Shaping a nanobody against LolB

The target is the outer-membrane lipoprotein LolB from Hydrogenothermaceae, possibly a single domain of it: MVRILLTLIICFSINYSCSVKKQTCETNLDKIFLNEKPKNLKIKGTAYIKSTPVLFLFKQSKLKIFTPFGKKIGEFDKNLITKELSFIKELPITLEEILTAKIYKNNISKISCENGYTVLRKNNINFYIKNSKIKYIKWKNYKIEYSYNFSKVSIIKLYNKDKVLLKIYLK

The starting nanobody (VHH) is: EVKLVESGGGLVQPGGSLRLSCAASGSSTIFLEMGWYRQTPGKQRDLVADIEIDGSTDYGDSVKGRFTISRDNTKNTVYLQMNSLKPEDTAVYYCYGIGLPLNDYWGQGTQVTVSS

Co-folded model of the target and the binder:
Amino acid sequence: MVRILLTLIICFSINYSCSVKKQTCETNLDKIFLNEKPKNLKIKGTAYIKSTPVLFLFKQSKLKIFTPFGKKIGEFDKNLITKELSFIKELPITLEEILTAKIYKNNISKISCENGYTVLRKNNINFYIKNSKIKYIKWKNYKIEYSYNFSKVSIIKLYNKDKVLLKIYLK
Amino acid sequence: EVKLVESGGGLVQPGGSLRLSCAASGSSTIFLEMGWYRQTPGKQRDLVADIEIDGSTDYGDSVKGRFTISRDNTKNTVYLQMNSLKPEDTAVYYCYGIGLPLNDYWGQGTQVTVSS
């Protein structure tokens, strides 16, 4: 009787040291994986780089960039030109993975549970997973944050030390 | 409002040629890209060719060297010249476009049949 009361008082006094019981983490991660390079993958939207809008089309592993008035201004792979986005070249994940918020199943070194997120470590990148979706990615001082409309990615925000570098609105 | 209307499909013998046309009607929409996909029953649509507003082209591997895509921006029309046709080219060919700001448009499709 006294031991049960002391345990309850200690939990209430220390309060959140019982946090292990608050964590619920997904065990089935099948929905976040790409099995193979998707055929006919096509992703499009508007990207804002320092408030400057561009239209983009990604297909056949190439990123095509247009002005809002329809002038094509570039076509390139992962190698973006701006200094603020140069880190994207160094990320050990593909543009397909970034834009789909799904990852290939290779090079996973750790899976853990943190504050209700399943945390998957792949290529020194931490992927934070909840509700069968990658919610955000952390790598060095960078964060990629995802917003969804139902099961589809709708917004991607890229941060360096809490500063927004890039906003992507998917169609 | 905007409709993509294909024409020029039909039956042709192996080694023959066919020219597909697709016109965008009812709009002054600027198309960033126009092109063609094809589909056989039970399979996903595959890229045949596309052409961007600046004239840049892409082709599917199986049609390179045999098919030529072109567009007339003043008529919002895309063309596909198909030469050296093979039985494997038998499919429904769909016109496709991306109009400003980033809207997808699909035609209803036209049948191309290559058989002796």

Residues are numbered sequentially along each chain, without an antibody scheme. However believable they look, all the structures and effects on binding here are computed, not measured.

The site spans strands and loops of the target and is rich in lysines, including Lys42, Lys44, Lys59, Lys64 and Lys72. Among them lies a nonpolar patch formed by Leu55, Leu57, Phe66, Phe69 and Gly70. The nanobody meets the lysines largely with acidic side chains, and the patch with Leu32 from CDR1 and Ile98, Leu100 and Leu102 from CDR3. Each mutant is built on and compared with the working design, the best so far, which is initially the starting nanobody.

1. What happens with serine in place of Asp54 in CDR2 and histidine in place of Tyr96 in CDR3? Predicted affinity is about the same, and neither mutation is kept. Serine rests against the target's Lys72 as aspartate does, while histidine only grazes the target's Lys42, which tyrosine lies against. Keeping the Lys72 contact may matter more than having a charge at position 54, though the two mutations could mask each other.

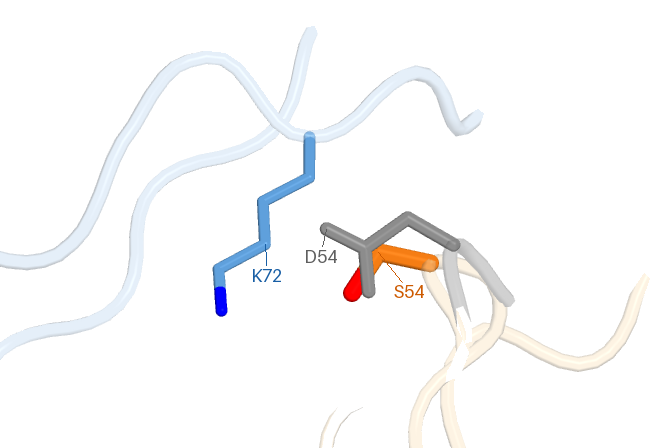
Serine in place of Asp54 beside the target's Lys72, with the old side chain gray, the new one orange and target residues blue. Here and below, any dashes link polar atoms that lie close in one sampled model; only those that persist from model to model count as bonds in the text.

2. How does the nanobody fare with threonine in place of Tyr59 in CDR2 and histidine in place of Leu100 in CDR3? It is a poorer predicted binder, so both are dropped. Threonine loses tyrosine's faint contact with the target's Gln60. Histidine stays against the target's Phe69 and hydrogen-bonds to the Pro68 backbone, but gives up leucine's contact with Gly70. Elsewhere, salt bridges form while the binder's Ile98 and Leu102 lose some packing. Polar gains may not repay the lost packing, but neither mutation can be blamed alone.

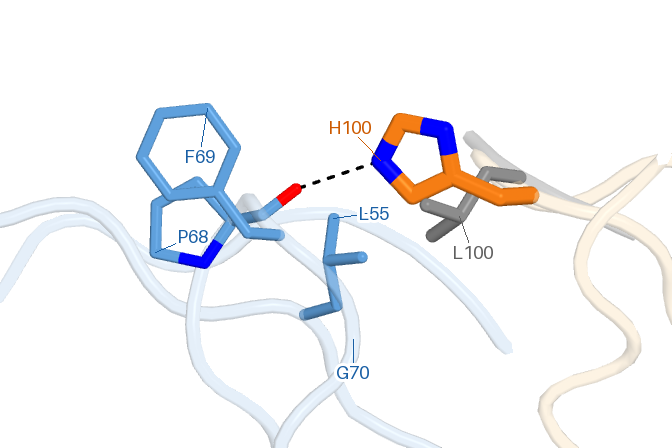
Histidine in place of Leu100, with the target's Leu55, Pro68, Phe69 and Gly70.

3. What about phenylalanine in place of both Tyr59 in CDR2 and Asp104 in CDR3? By the model, this mutant is far less likely to bind, and it is set aside. It cannot be placed reliably on the target, so its contacts are unknown. In the working design, Tyr59 is marginal to the interface, whereas Asp104 forms a salt bridge with the target's Lys44. Losing that charge is a plausible cause, though untested on its own.

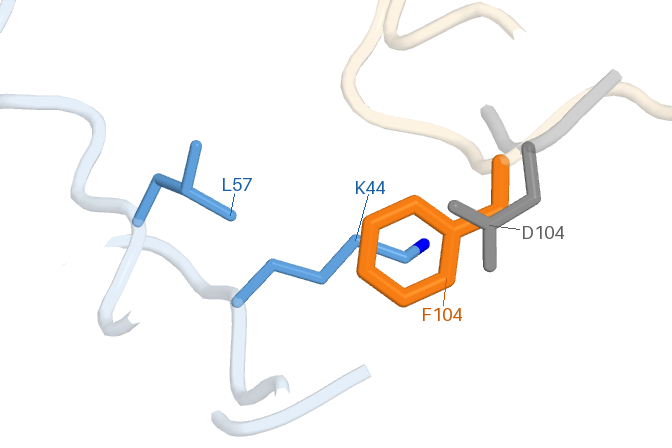
Phenylalanine in place of Asp104, with the target's Lys44 and Leu57.

4. What comes of methionine in place of Leu32 in CDR1 and tyrosine in place of Leu100 in CDR3? Predicted affinity is much lower, with no dependable binding arrangement, and both leucines stay. They normally flank the target's Gly70, with Leu32 also against Phe66 and Leu100 against Phe69. A longer chain and a bulky ring may fit this patch badly, and either or both could be responsible.

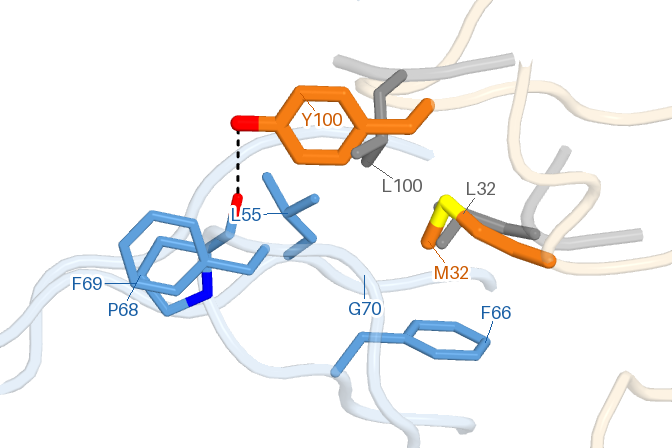
Methionine in place of Leu32 and tyrosine in place of Leu100, with the target's Leu55, Phe66, Pro68, Phe69 and Gly70.

5. What does asparagine in place of Asp54 do by itself? The modelled interface deteriorates, and aspartate is retained. The neutral amide only brushes the target's Lys72, where aspartate sits against it. Lost charge is probably not the whole explanation, since the first mutant holds level with serine here. The weakened Lys72 contact fits both results better.

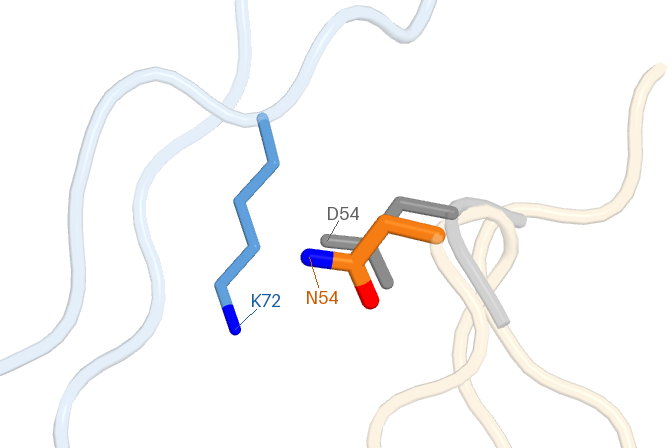
Asparagine in place of Asp54, with the target's Lys72.

6. What is the effect of leucine in place of Ile53 in CDR2? Predicted affinity is essentially unchanged, and the mutation is not adopted. Both isomers sit at the fringe of the interface, scarcely reaching the target's Gly70. The binder's Asp46 and Asp104 gain salt bridges to the target's Lys39 and Lys42, and its Ile98 leaves Lys44, with no net benefit.

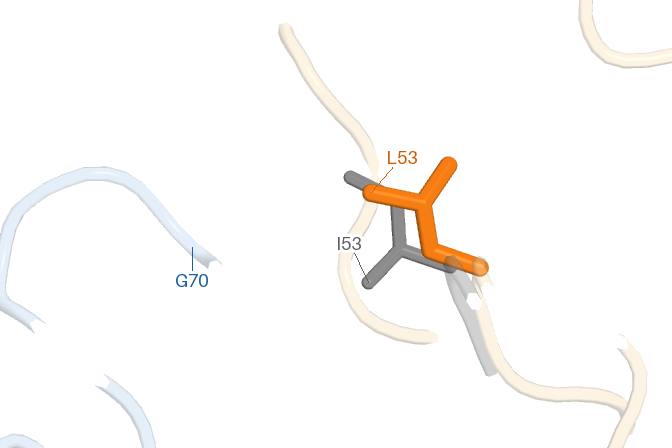
Leucine in place of Ile53, with the target's Gly70.

7. How does glutamate in place of Leu102 in CDR3 turn out? The mutant is a far poorer predicted binder and is discarded. Leucine nestles against the target's Lys44, Gly45, Leu55 and Lys171, with a backbone hydrogen bond to Lys44. With glutamate, the model finds no convincing complex. Nearby lysines might seem to invite an acid, but their long stems are nonpolar, and this spot probably needs a side chain that can pack among them.

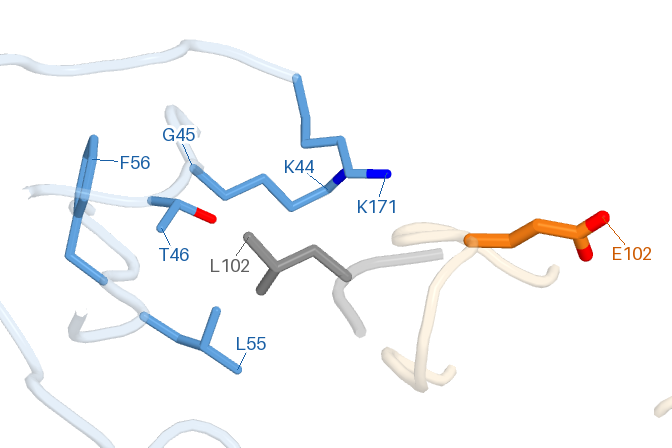
Glutamate in place of Leu102, laid onto the earlier design's pose, with the target's Lys44, Gly45, Leu55 and Lys171.

8. What follows from leucine in place of Ser56 in CDR2? The modelled interface holds about level, and serine stays. Serine skims the target's Lys72, and leucine extends this to equally faint contacts with Lys64 and Glu75. These charged neighbors apparently offer the larger nonpolar group little to settle against.

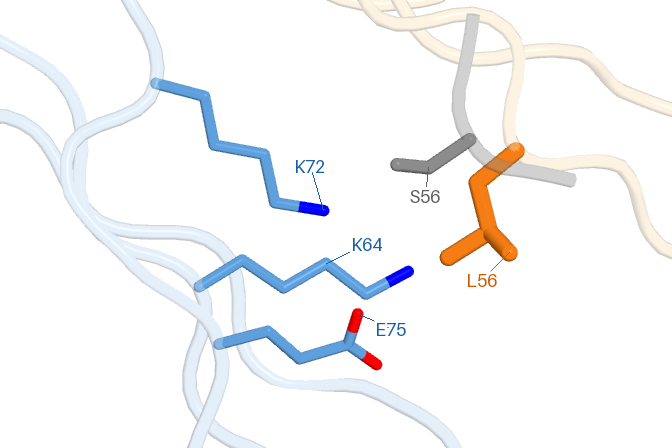
Leucine in place of Ser56, with the target's Lys64, Lys72 and Glu75.

9. What about serine in place of Thr29 in CDR1? By the model, this mutant is about as likely to bind as the working design, which is retained. Neither residue makes lasting contact with the target, so removing a methyl group has little to disturb. The binder's Ile98 again leaves the target's Lys44, suggesting that this contact is dispensable.

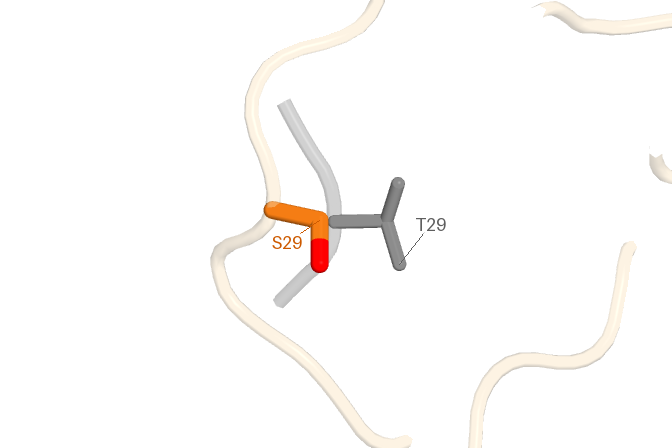
Serine in place of Thr29, with no target residue close enough to be drawn.

10. How do histidine in place of Tyr96 and methionine in place of Leu100 fare together in CDR3? Predicted affinity is lower, and neither is kept. Histidine replaces tyrosine's packing on the target's Lys42 with a hydrogen bond. Methionine keeps leucine's contacts with the target's Phe69 and Gly70 and adds Leu55. These apparent gains do not explain the decline. Methionine is a suspect because the first mutant tolerates His96, but its effect is not isolated.

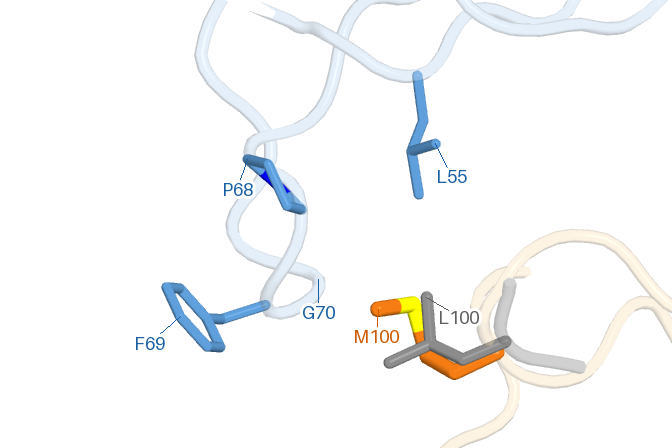
Methionine in place of Leu100, with the target's Leu55, Pro68, Phe69 and Gly70.

11. What does glutamine in place of Leu32 in CDR1 do? The modelled interface deteriorates sharply, and leucine stays. Leucine covers the target's Phe66 and Gly70, whereas the mutant has no trustworthy placement. A polar amide is probably ill suited to that surface. Shape may matter too, since the earlier mutant carrying methionine here, which is also unbranched at its tip, fares badly as well.

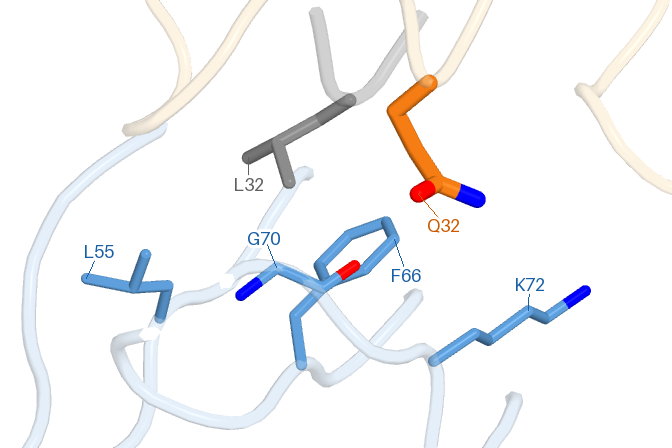
Glutamine in place of Leu32, with the target's Leu55, Phe66, Gly70 and Lys72.

12. What results from glycine in place of Asp54 in CDR2 and valine in place of Leu102 in CDR3? This is a much poorer predicted binder, and both mutations are dropped. No reliable complex emerges. Glycine removes the side chain that meets the target's Lys72, and valine may be too short to fill leucine's place by Lys44, Leu55 and Lys171. Their shares of the loss cannot be separated.

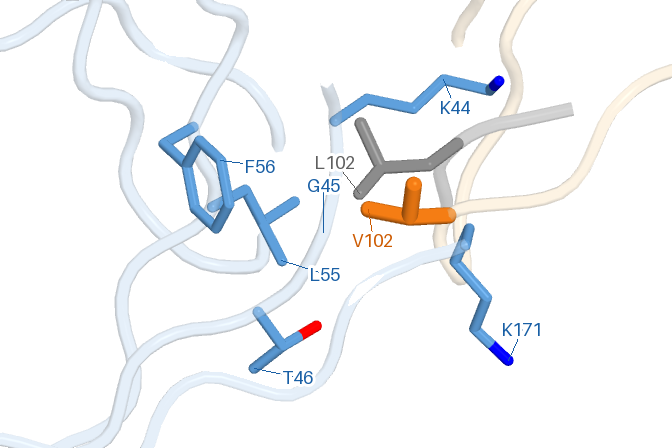
Valine in place of Leu102, with the target's Lys44, Gly45, Leu55 and Lys171.

13. What happens with asparagine in place of Tyr96 in CDR3? Predicted affinity is higher, and this mutant becomes the working design. Where tyrosine leans on the target's Lys42, asparagine hydrogen-bonds to it. The binder's Tyr37 also gains a hydrogen bond to the target's Lys59, Leu47 meets Gln60, and Asp58 pairs with Lys62, while Ile98 and Asp104 lose their contacts with Lys44. The smaller side chain may let the whole face settle differently. The bond to Lys42 may not suffice alone, since histidine also makes it in the tenth mutant.

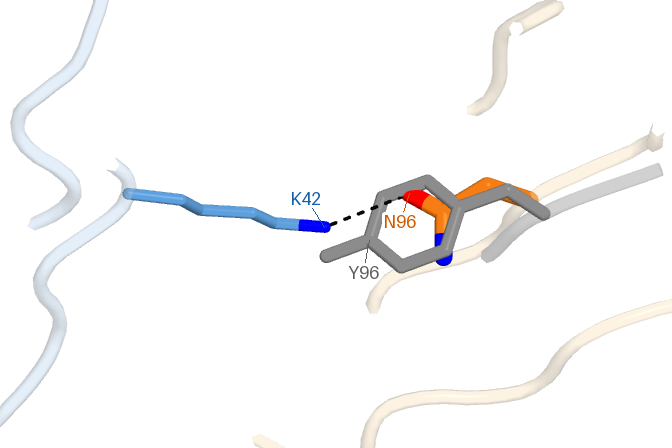
Asparagine in place of Tyr96, with the target's Lys42.

14. With Asn96 carried forward, what does alanine in place of Asp54 do? By the model, the mutant is less likely to bind, so aspartate remains. Alanine loses touch with the target's Lys72. The binder's Asp58 also loses its salt bridge to the target's Lys64, and its Glu52 comes near the like-charged Glu75. As with asparagine at position 54, loosening the hold on Lys72 appears costly.

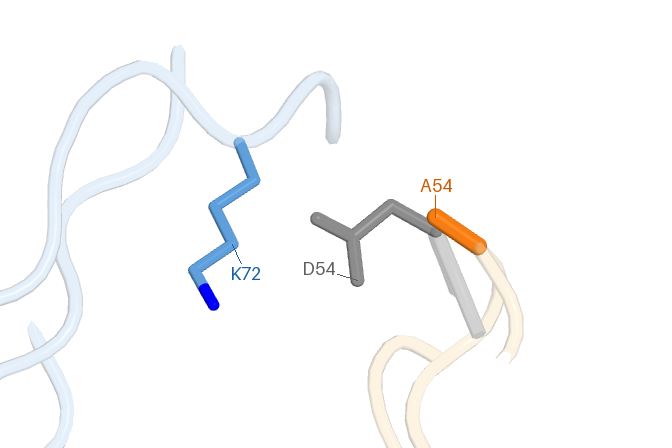
Alanine in place of Asp54, with the target's Lys72.

15. What comes of aspartate in place of Glu52 and asparagine in place of Asp58, both in CDR2? The modelled interface improves, and both mutations join the working design. Glu52 lies against the target's Lys64 and Lys72 but forms a salt bridge only with Lys64. The shorter aspartate bridges both, although it sits near the target's Glu75. Asn58 gives up aspartate's salt bridges to Lys62 and Lys64, but also escapes its repulsion with Glu75. The binder's Asp104 regains the target's Lys44. One well-placed acid may serve better than two here, though the credit belongs to the pair.

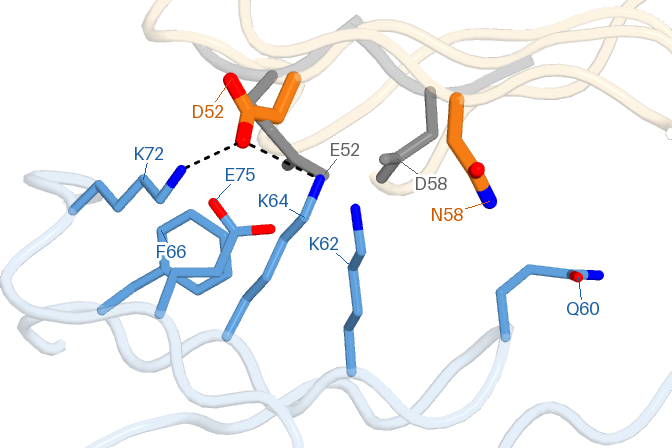
Aspartate in place of Glu52 and asparagine in place of Asp58, with the target's Lys62, Lys64, Lys72 and Glu75.

16. What about leucine in place of Glu33 in CDR1 and tyrosine in place of Asn96 in CDR3? The result is a poorer predicted binder, and the working design stands. Leucine keeps glutamate's contact with the target's Leu57 and rests on Lys59, but cannot form its salt bridges to Lys59 and Lys64. Tyrosine trades the hydrogen bond to the target's Lys42 for a glancing contact. Both losses plausibly contribute, despite new contacts from the binder's Ile53 to Phe66 and Asp54 to Lys72.

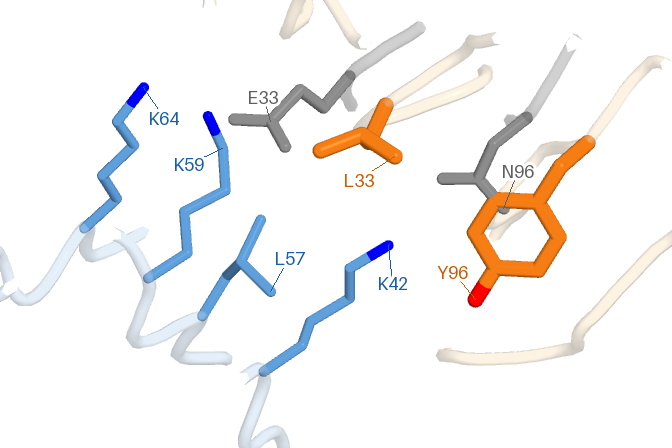
Leucine in place of Glu33 and tyrosine in place of Asn96, with the target's Lys42, Leu57, Lys59 and Lys64.

The best design overall is the fifteenth mutant, carrying Asp52, Asn58 and Asn96. It is a far better predicted binder than the starting nanobody, although confidence in its interface is only moderate.

Its sequence is: EVKLVESGGGLVQPGGSLRLSCAASGSSTIFLEMGWYRQTPGKQRDLVADIDIDGSTNYGDSVKGRFTISRDNTKNTVYLQMNSLKPEDTAVYYCNGIGLPLNDYWGQGTQVTVSS

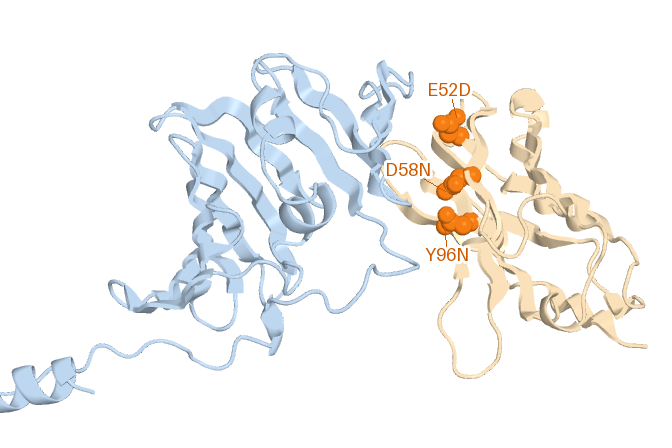
The whole final complex, with the target pale blue, the binder pale orange and the side chains that differ from the start as orange spheres.

What does this target want from a binder? The predictions favor leucines on its nonpolar patch: the binder's Leu32 against Phe66 and Gly70, Leu100 against Phe69 and Gly70, and Leu102 between Lys44, Leu55 and Lys171. Every mutant that replaces one of them fares worse, though Leu100 is only ever changed alongside another residue.

Around that patch, the predictions favor well-placed partners for the target's lysines. The binder's Glu33 and Asp50 meet Lys59, Asp52 bridges Lys64 and Lys72, Asp54 rests on Lys72, and Asp104 pairs with Lys42 and Lys44. Position 96 does best with a small amide that hydrogen-bonds to Lys42, and position 58 can be neutral when Asp52 is present. The substitutions tried at binder positions 29, 53 and 56 make little difference. The predictions argue against glutamine at 32, an acid at 102 and side chains at 54 that lose hold of Lys72, and, more tentatively, against nonpolar replacements for the acids at 33 and 104.